# Mutating a minibinder against a DNA repair methyltransferase

The target was a methylated-DNA--[protein]-cysteine S-methyltransferase from Syntrophomonadaceae, or possibly one domain of it. The site comprised a helix, neighbouring strands and adjoining loops near its N-terminus.

Target sequence: MNWYFFYTPWGWAALHADERTVAHSALPTPSPLKLLTLVTQTGAKIRFVSIDDHFHPLVNSFRAYFQGEIIHDWHVNLSLQGLPPFSQQVLQYVYSIPYGETSTYGEVAAAVGSPRAARAVGQVLSRNPIPIIIPCHRILAKNGLGGFTAPQGIEMKKRLLQMEQNRLHKTSLSIV

Starting binder, 64 residues: MKELKEKFEGLKKEFEKVSEVIPEYKEIYKAFLNIDPNPGDLEAFLEALQEELEELYKEYLENQ

Predicted starting complex, target first:
């Protein structure tokens, strides 16, 4: 697996992946130093992918998401084997939540068979290794947005949710 | 290409200098060394990185 670095409308992003499997993603940042900080732990090679490169389907889908495109299926396996079984169950369930839809920490906890574990779900999602592809931004607190682990924190979560809603609204209008 | 390699090698020297005076950037410099200098958005990335390193060094000098 390599780290693939690429530019998006939201800044520099990265994926730690191969052709079939993704292990990590980095949310977009305008700062090359912050992006490099995220990869210091792996020692993996870093390769750059340009916008004109059509041979990186996952990179192209990730970039298209930040361009406002609806991504229905990432067509990848998630590398989660190093995580506790509960964490894997939570992340796999959240991976299934469709574009523009939301759930709550309590609903996720119930769905994975542990209905009283909403706080533990939050801890799992705060350490989500593959944000966006595993859409932890779609999981809300009962009375608000909840948290989000990103350089911009809750403001990034709000921006992601607004982008998805705006796209769905625009798509509905265009079909008519 | 040769110009991109030259820019990468020049920035490598600048990054090494910063990492020697601000030790917390040593590990980040090691990550930078893992970049395979291939075609793509690397030139724009290096230009943005150079600006960040210049600001870090300026802040270091101001705090001496």
């Amino acid at each position: 697996m390599n780290w693939y670095f690429f530019y998006t409308p939201w800044g520099w992003a990265a994926l730690h992946a191969d052709e079939r499997t993704v292990a990590h993603s980095a949310l977009p940042t305008p700062s090359p130093l912050k992006l490099l900080t995220l990869v210091t732990q792996t020692g993996a090679k870093i390769r750059f992918v340009s916008i004109d490169d059509h041979f990186h389907p996952l990179v192209n889908s990730f970039r298209a998401y930040f361009q406002g495109e609806i991504i229905h299926d990432w067509h990848v396996n998630l590398s989660l084997q190093g995580l506790p079984p509960f964490s894997q169950q939570v992340l796999q369930y959240v991976y299934s939540i469709p574009y523009g839809e939301t759930s709550t920490y309590g609903e996720v906890a119930a769905a994975v068979g542990s209905p009283r574990a909403a706080r533990a779900v939050g801890q799992v999602l705060s350490r989500n290794p593959i944000p966006i592809i595993i859409p932890c931004h779609r999981i809300l607190a009962k009375n608000g947005l909840g948290g989000f682990t990103a350089p911009q924190g809750i403001e990034m979560k709000k921006r992601l949710l607004q982008m998805e809603q705006n796209r769905l609204h625009k798509t509905s209008l265009s079909i008519v | 290409m040769k110009e991109l390699k030259e820019k990468f090698e020049g920035l490598k020297k600048e990054f090494e200098k910063v990492s020697e005076v601000i030790p917390e950037y040593k590990e980040i410099y090691k990550a930078f060394l893992n970049i395979d200098p291939n075609p793509g958005d690397l030139e724009a990335f290096l230009e943005a990185l150079q600006e960040e390193l210049e600001e870090l060094y300026k802040e270091y000098l101001e705090n001496q």

All structures and binding outcomes here were predicted by computation, and none was measured in an assay.

In the starting model, the binder's third helix lay against target Trp12, Pro32, Leu33, Leu36 and Phe48. Its second helix met the target helix, and binder Asn34 and Asp36 made backbone hydrogen bonds with target Ile46. Each trial was built on, and compared with, the best design so far, called the current lead.

## Trial 1: Glycine in place of Ala44, valine in place of Leu49

Glycine in place of Ala44, with valine in place of Leu49, was predicted to be very harmful. Gly44 only grazed target Trp12, while Val49 kept target Pro32 but lost Leu33 and Leu36. Both mutations removed nonpolar surface and introduced poorer helix formers, so either could have been responsible.

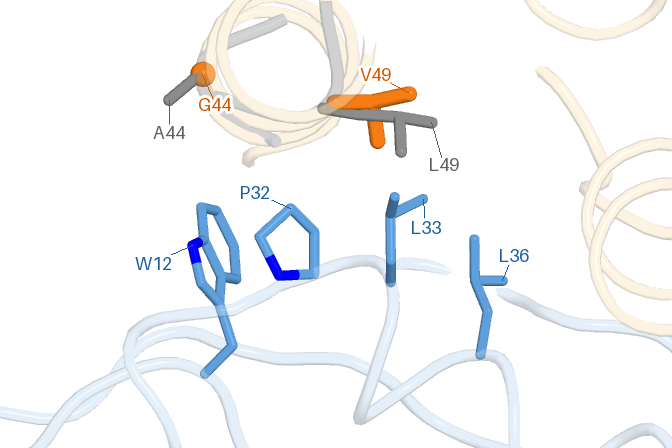
Binder Gly44 and Val49 with target Trp12, Pro32, Leu33 and Leu36, showing old side chains in gray, new in orange and target residues in blue. The close-ups each come from a single predicted structure, whose polar contacts are dashed; the discussion ignores those that don't recur across predictions.

## Trial 2: Valine in place of Ala31

Valine in place of Ala31, in the second helix, was predicted to be harmful. Its contact shifted from target Thr40 to Leu36 and Val39, and binder Ile28 also lost Thr40. The new neighbours suited valine chemically, so the contacts did not clearly explain the result.

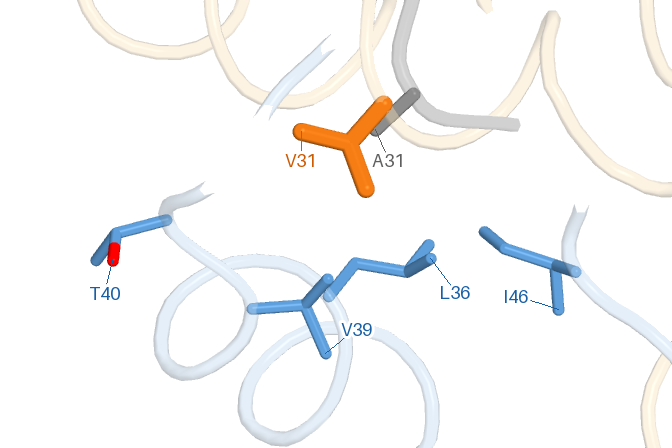
Valine in place of binder Ala31, with target Leu36, Val39, Thr40 and Ile46.

## Trial 3: Tyrosine in place of Asp41, isoleucine in place of Leu49

Together, tyrosine in place of Asp41 and isoleucine in place of Leu49 were predicted to be very harmful. Tyr41 kept target Trp12, added Phe6, Tyr7, Val49 and Ile51, and hydrogen-bonded to Arg63. Further along the third helix, Ile49 lost target Leu36. A wider footprint was therefore no guarantee of improvement, although neither mutation could be blamed individually.

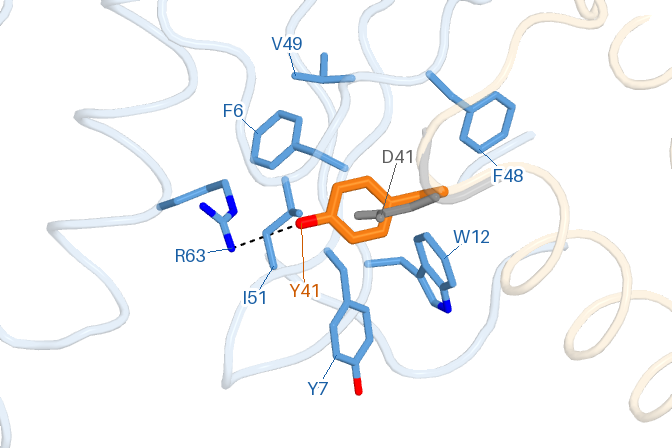
Tyrosine in place of binder Asp41, with target Phe6, Tyr7, Trp12, Val49, Ile51 and Arg63.

## Trial 4: Glutamate in place of Asn38, leucine in place of Phe45

The prediction for glutamate in place of Asn38 plus leucine in place of Phe45 was strongly harmful. In the binder's loop, position 38 lost its hydrogen bond to the backbone of target Phe48. Phe45 had sat among target Phe5, Trp12, Pro32, Leu36 and Phe48. Leucine missed Phe5 and Leu36, probably leaving this hydrophobic pocket underfilled.

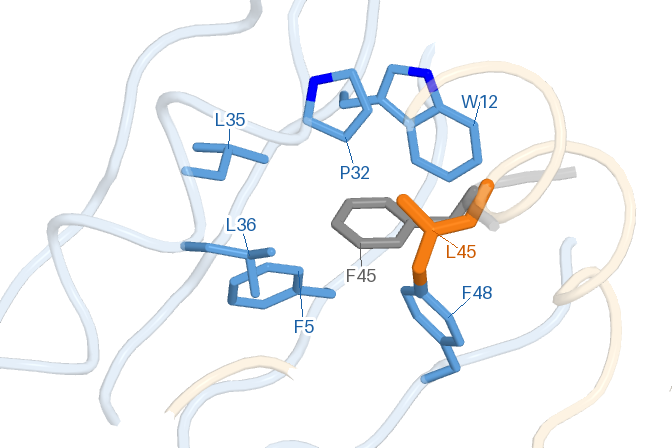
Leucine in place of binder Phe45, with target Phe5, Trp12, Pro32, Leu36 and Phe48.

## Trial 5: Glycine in place of Ala31, leucine in place of Phe32

Combining glycine in place of Ala31 with leucine in place of Phe32 was predicted to be harmful, so the starting design remained the current lead. Gly31 lost target Thr40, and Leu32 found no lasting partner where phenylalanine had touched target Leu36. Thinner packing or a more flexible second helix may have been the cost.

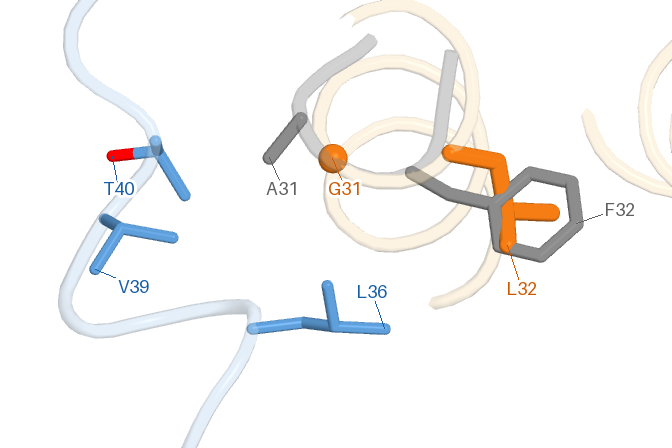
Glycine and leucine in place of binder Ala31 and Phe32, with target Leu36, Val39 and Thr40.

## Trial 6: Glutamate in place of Asn38, alanine in place of Leu42

Glutamate in place of Asn38, with alanine in place of Leu42, was predicted to be helpful, and both were carried forward. Glu38 again gave up the hydrogen bond to target Phe48, but Ala42 still touched that residue. Binder Asn34 gained packing against target Ala44 and Ile46, perhaps because the region settled differently. The credit could not be divided, but Glu38's presence here pointed to Leu45 as the likelier problem in trial 4.

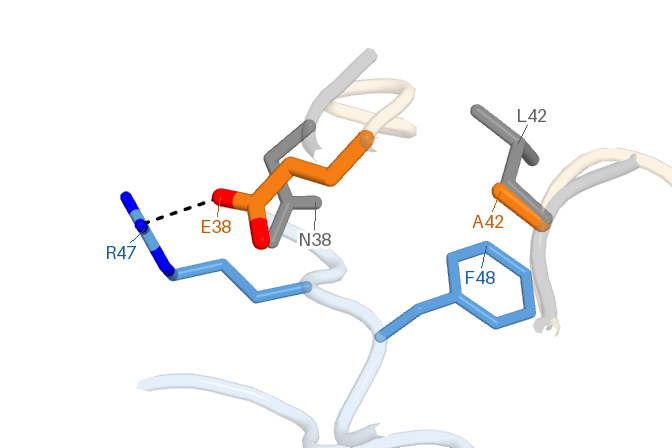
Glutamate and alanine in place of binder Asn38 and Leu42, with target Arg47 and Phe48.

## Trial 7: Valine in place of Asp36

Valine in place of Asp36 was predicted to be helpful and joined the current lead. This loop position kept its backbone hydrogen bond with target Ile46, but traded a salt bridge to Arg47 for packing against Lys45 and Arg47. Lysine and arginine carry their charges on long hydrocarbon stems, which plausibly suited valine, as did a strand-like backbone pairing.

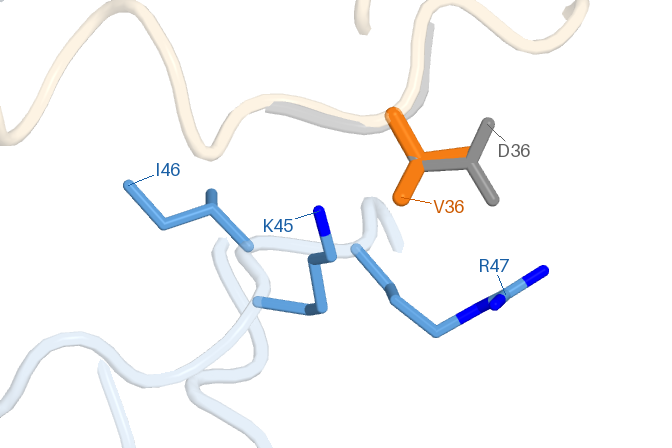
Valine in place of binder Asp36, with target Lys45, Ile46 and Arg47.

## Trial 8: Serine in place of Ala42, glutamate in place of Phe45

Serine in place of Ala42 and glutamate in place of Phe45 were jointly predicted to be very harmful. The binder could not be placed reliably, so its new contacts were unknown. Both former residues had touched target Phe48, and putting a charge into the pocket around Phe45 was a likely difficulty.

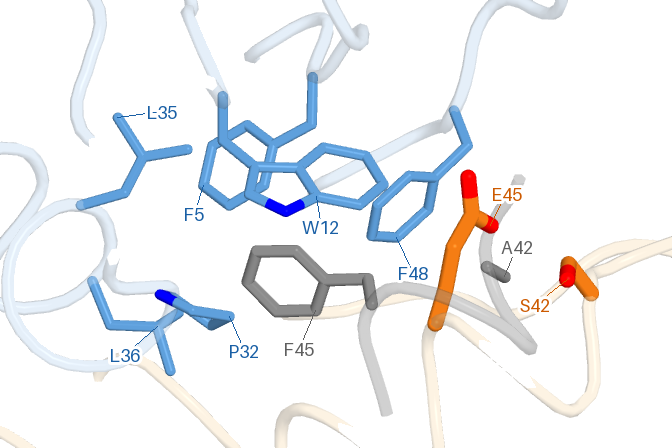
Serine and glutamate in place of binder Ala42 and Phe45, overlaid on the earlier pose beside target Phe5, Trp12, Pro32 and Phe48.

## Trial 9: Threonine in place of Ile28, glutamine in place of Ala48

Pairing threonine in place of Ile28 with glutamine in place of Ala48 was predicted to be helpful, and both entered the current lead. Thr28 preserved contact with target Leu36 and Thr37 while hydrogen-bonding to Thr37. Gln48 stayed against target Pro32 and added packing and a hydrogen bond with Trp12. Either or both may have helped by adding a polar interaction without sacrificing existing contacts.

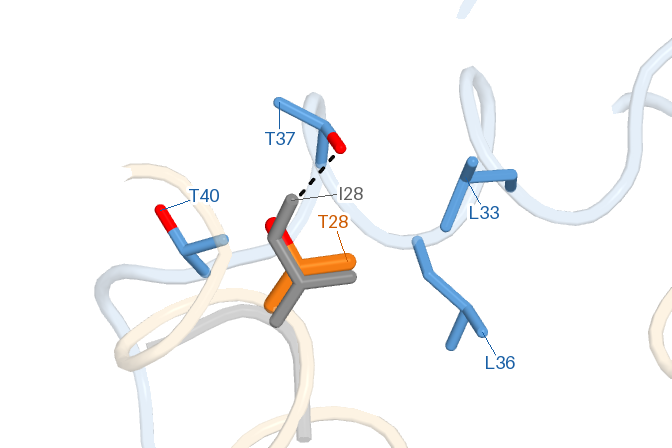
Threonine in place of binder Ile28, with target Leu33, Leu36, Thr37 and Thr40.

## Trial 10: Histidine in place of Phe45

Histidine in place of Phe45 was predicted to be harmful. Its ring retained target Phe5, Trp12, Pro32 and Phe48 but lost Leu36. Though aromatic, histidine was probably too small and polar to match phenylalanine here.

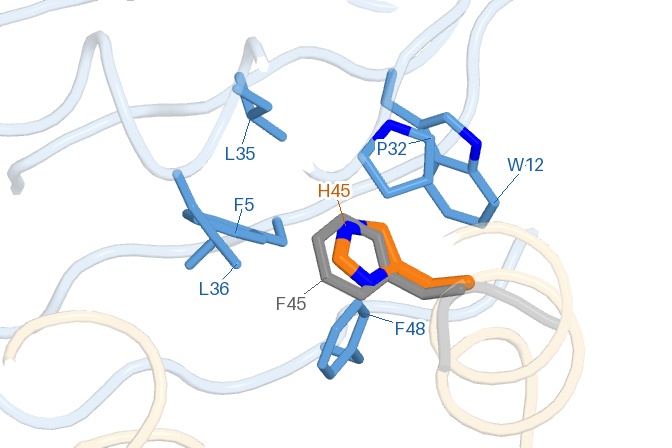
Histidine in place of binder Phe45, with target Phe5, Trp12, Pro32, Leu36 and Phe48.

## Trial 11: Histidine in place of Glu27, isoleucine in place of Ala31

Histidine in place of Glu27, with isoleucine in place of Ala31, was predicted to be harmless but brought no gain, and neither was kept. Position 27 exchanged packing against target Thr40 for a hydrogen bond to its backbone. Ile31 rested on target Val39 and Thr42, whereas alanine by now only skimmed the surface. Binder Thr28 lost its hydrogen bond to target Thr37, so gains and losses may have cancelled.

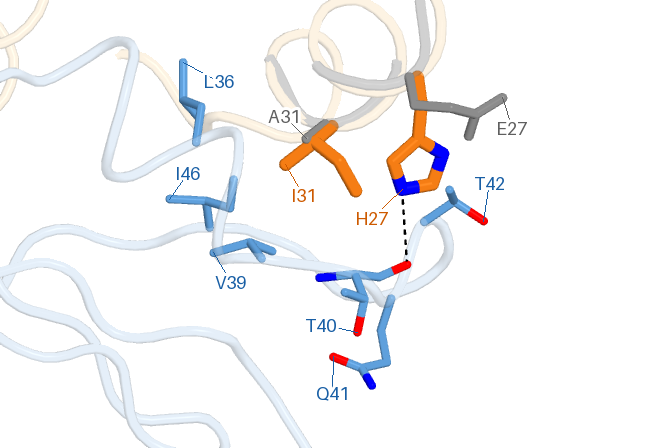
Histidine and isoleucine in place of binder Glu27 and Ala31, with target Val39, Thr40 and Thr42.

## Trial 12: Aspartate in place of Leu49

On its own, aspartate in place of Leu49 was predicted to be very harmful. It kept target Pro32 but lost Leu33 and Leu36, nonpolar neighbours ill suited to a short, charged side chain. Valine and isoleucine had also lost Leu36, suggesting that leucine's shape mattered alongside its hydrophobicity.

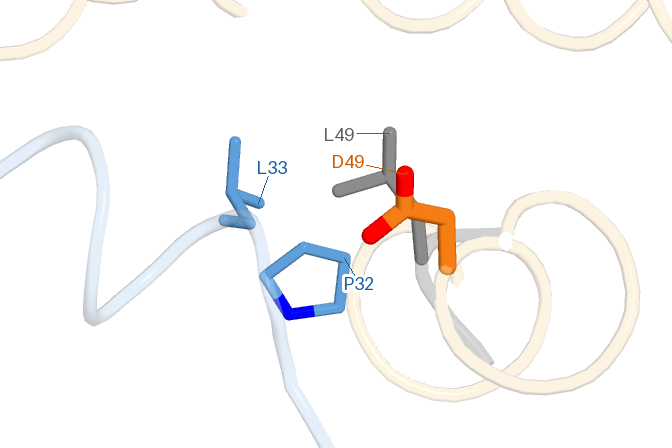
Aspartate in place of binder Leu49, with the old binder overlaid on the new pose beside target Pro32 and Leu33.

## Trial 13: Phenylalanine in place of Leu53

Phenylalanine in place of Leu53, in the third helix, was predicted to be harmful. The ring lay against target Leu33, which leucine only brushed in the current lead. That added contact left the outcome unexplained.

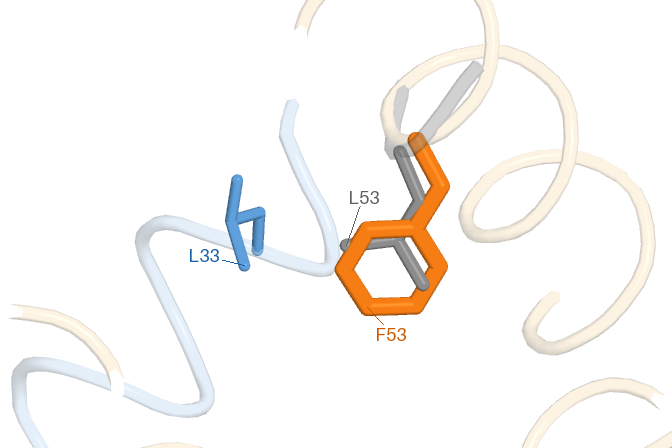
Phenylalanine in place of binder Leu53, with target Leu33.

## Trial 14: Serine in place of Phe45

Putting serine in place of Phe45 was predicted to be severely harmful. Within the target pocket, serine reached only Phe48. Binder Asp41 and Ala42 also lost target Trp12 and Phe48, respectively, suggesting that the large ring had helped seat this end of the helix.

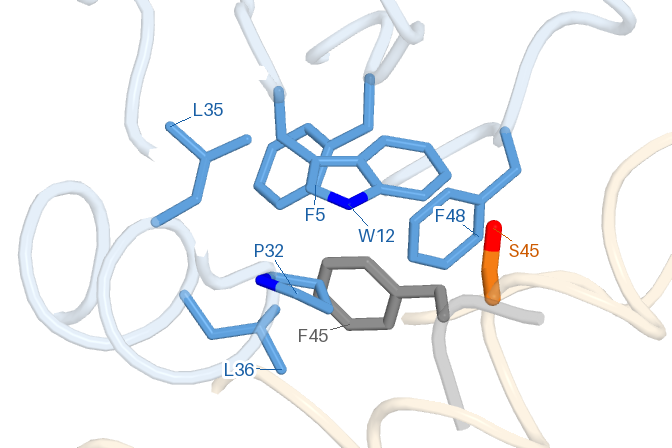
Serine in place of binder Phe45, with target Phe5, Trp12, Pro32, Leu36 and Phe48.

## Trial 15: Arginine in place of Ala31

Arginine in place of Ala31 was predicted to be harmless, with no advantage, and was not kept. Unlike the lightly touching alanine, it lay against target Leu36 and Val39 and hydrogen-bonded to the backbone of both and of Thr37. The cost of immobilising arginine and stripping away its water may have offset those bonds.

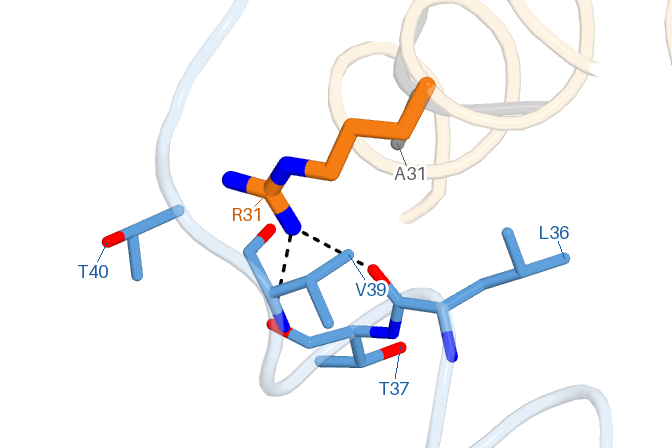
Arginine in place of binder Ala31, with target Leu36, Thr37, Val39 and Thr40.

## Trial 16: Tyrosine in place of Phe15, lysine in place of Glu38

Tyrosine in place of Phe15 plus lysine in place of Glu38 was predicted to be harmful. From the first helix, Tyr15 kept target Leu33 and added Leu36. Glu38 had by now formed a salt bridge with target Arg47, and lysine put a positive charge there instead. Repulsion was a plausible cause, but the mutations were not separated, and binder Thr28 also lost its hydrogen bond and Phe32 its packing.

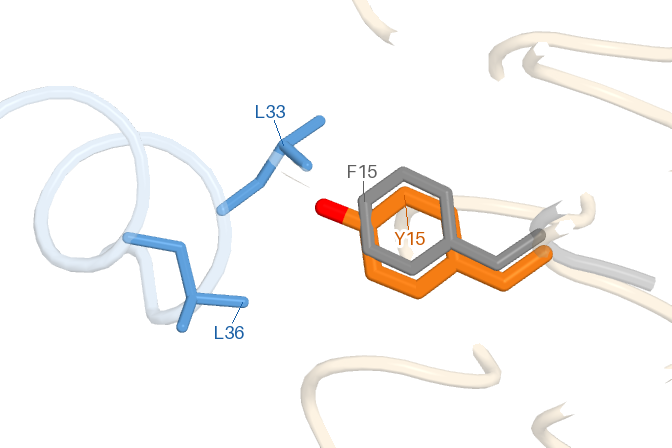
Tyrosine in place of binder Phe15, with target Leu33 and Leu36.

## The final design

The best design emerged from trial 9 and carried Thr28, Val36, Glu38, Ala42 and Gln48. It was predicted to be far better than the start, with a confidently modelled interface.

Final sequence: MKELKEKFEGLKKEFEKVSEVIPEYKETYKAFLNIVPEPGDAEAFLEQLQEELEELYKEYLENQ

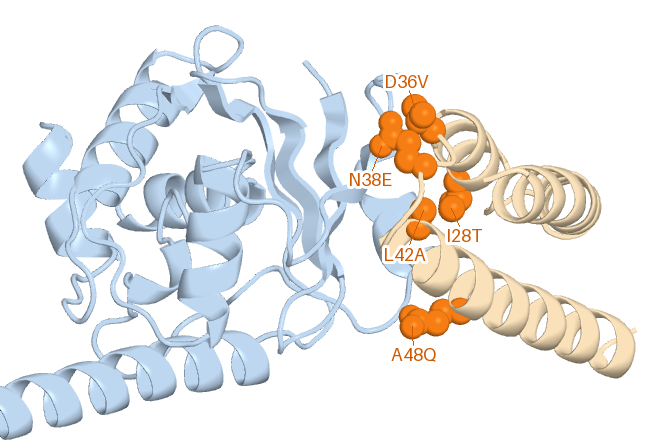
The final complex, with the target pale blue, the binder pale orange and side chains that differ from the start as orange spheres.

## What this target wants from a binder

The predictions favored a hydrophobic centre on the binder's third helix: phenylalanine at 45 among target Phe5, Trp12, Pro32, Leu36 and Phe48, and leucine at 49 across target Pro32, Leu33 and Leu36. Every design that replaced either fared worse.

Along the target strand, they favored valine at binder position 36, with backbone pairing to target Ile46 preserved. Glutamate at 38 and alanine at 42 were favored as a pair, as were the hydrogen-bonding threonine at 28 and glutamine at 48. Binder Glu52 retained hydrogen bonds to target Ser31 and Leu33, but was never varied.

The predictions argued against small or polar residues at 45 and 49 and, less certainly, a positive charge beside target Arg47. Larger side chains at binder positions 31 and 53 added contacts without any predicted benefit.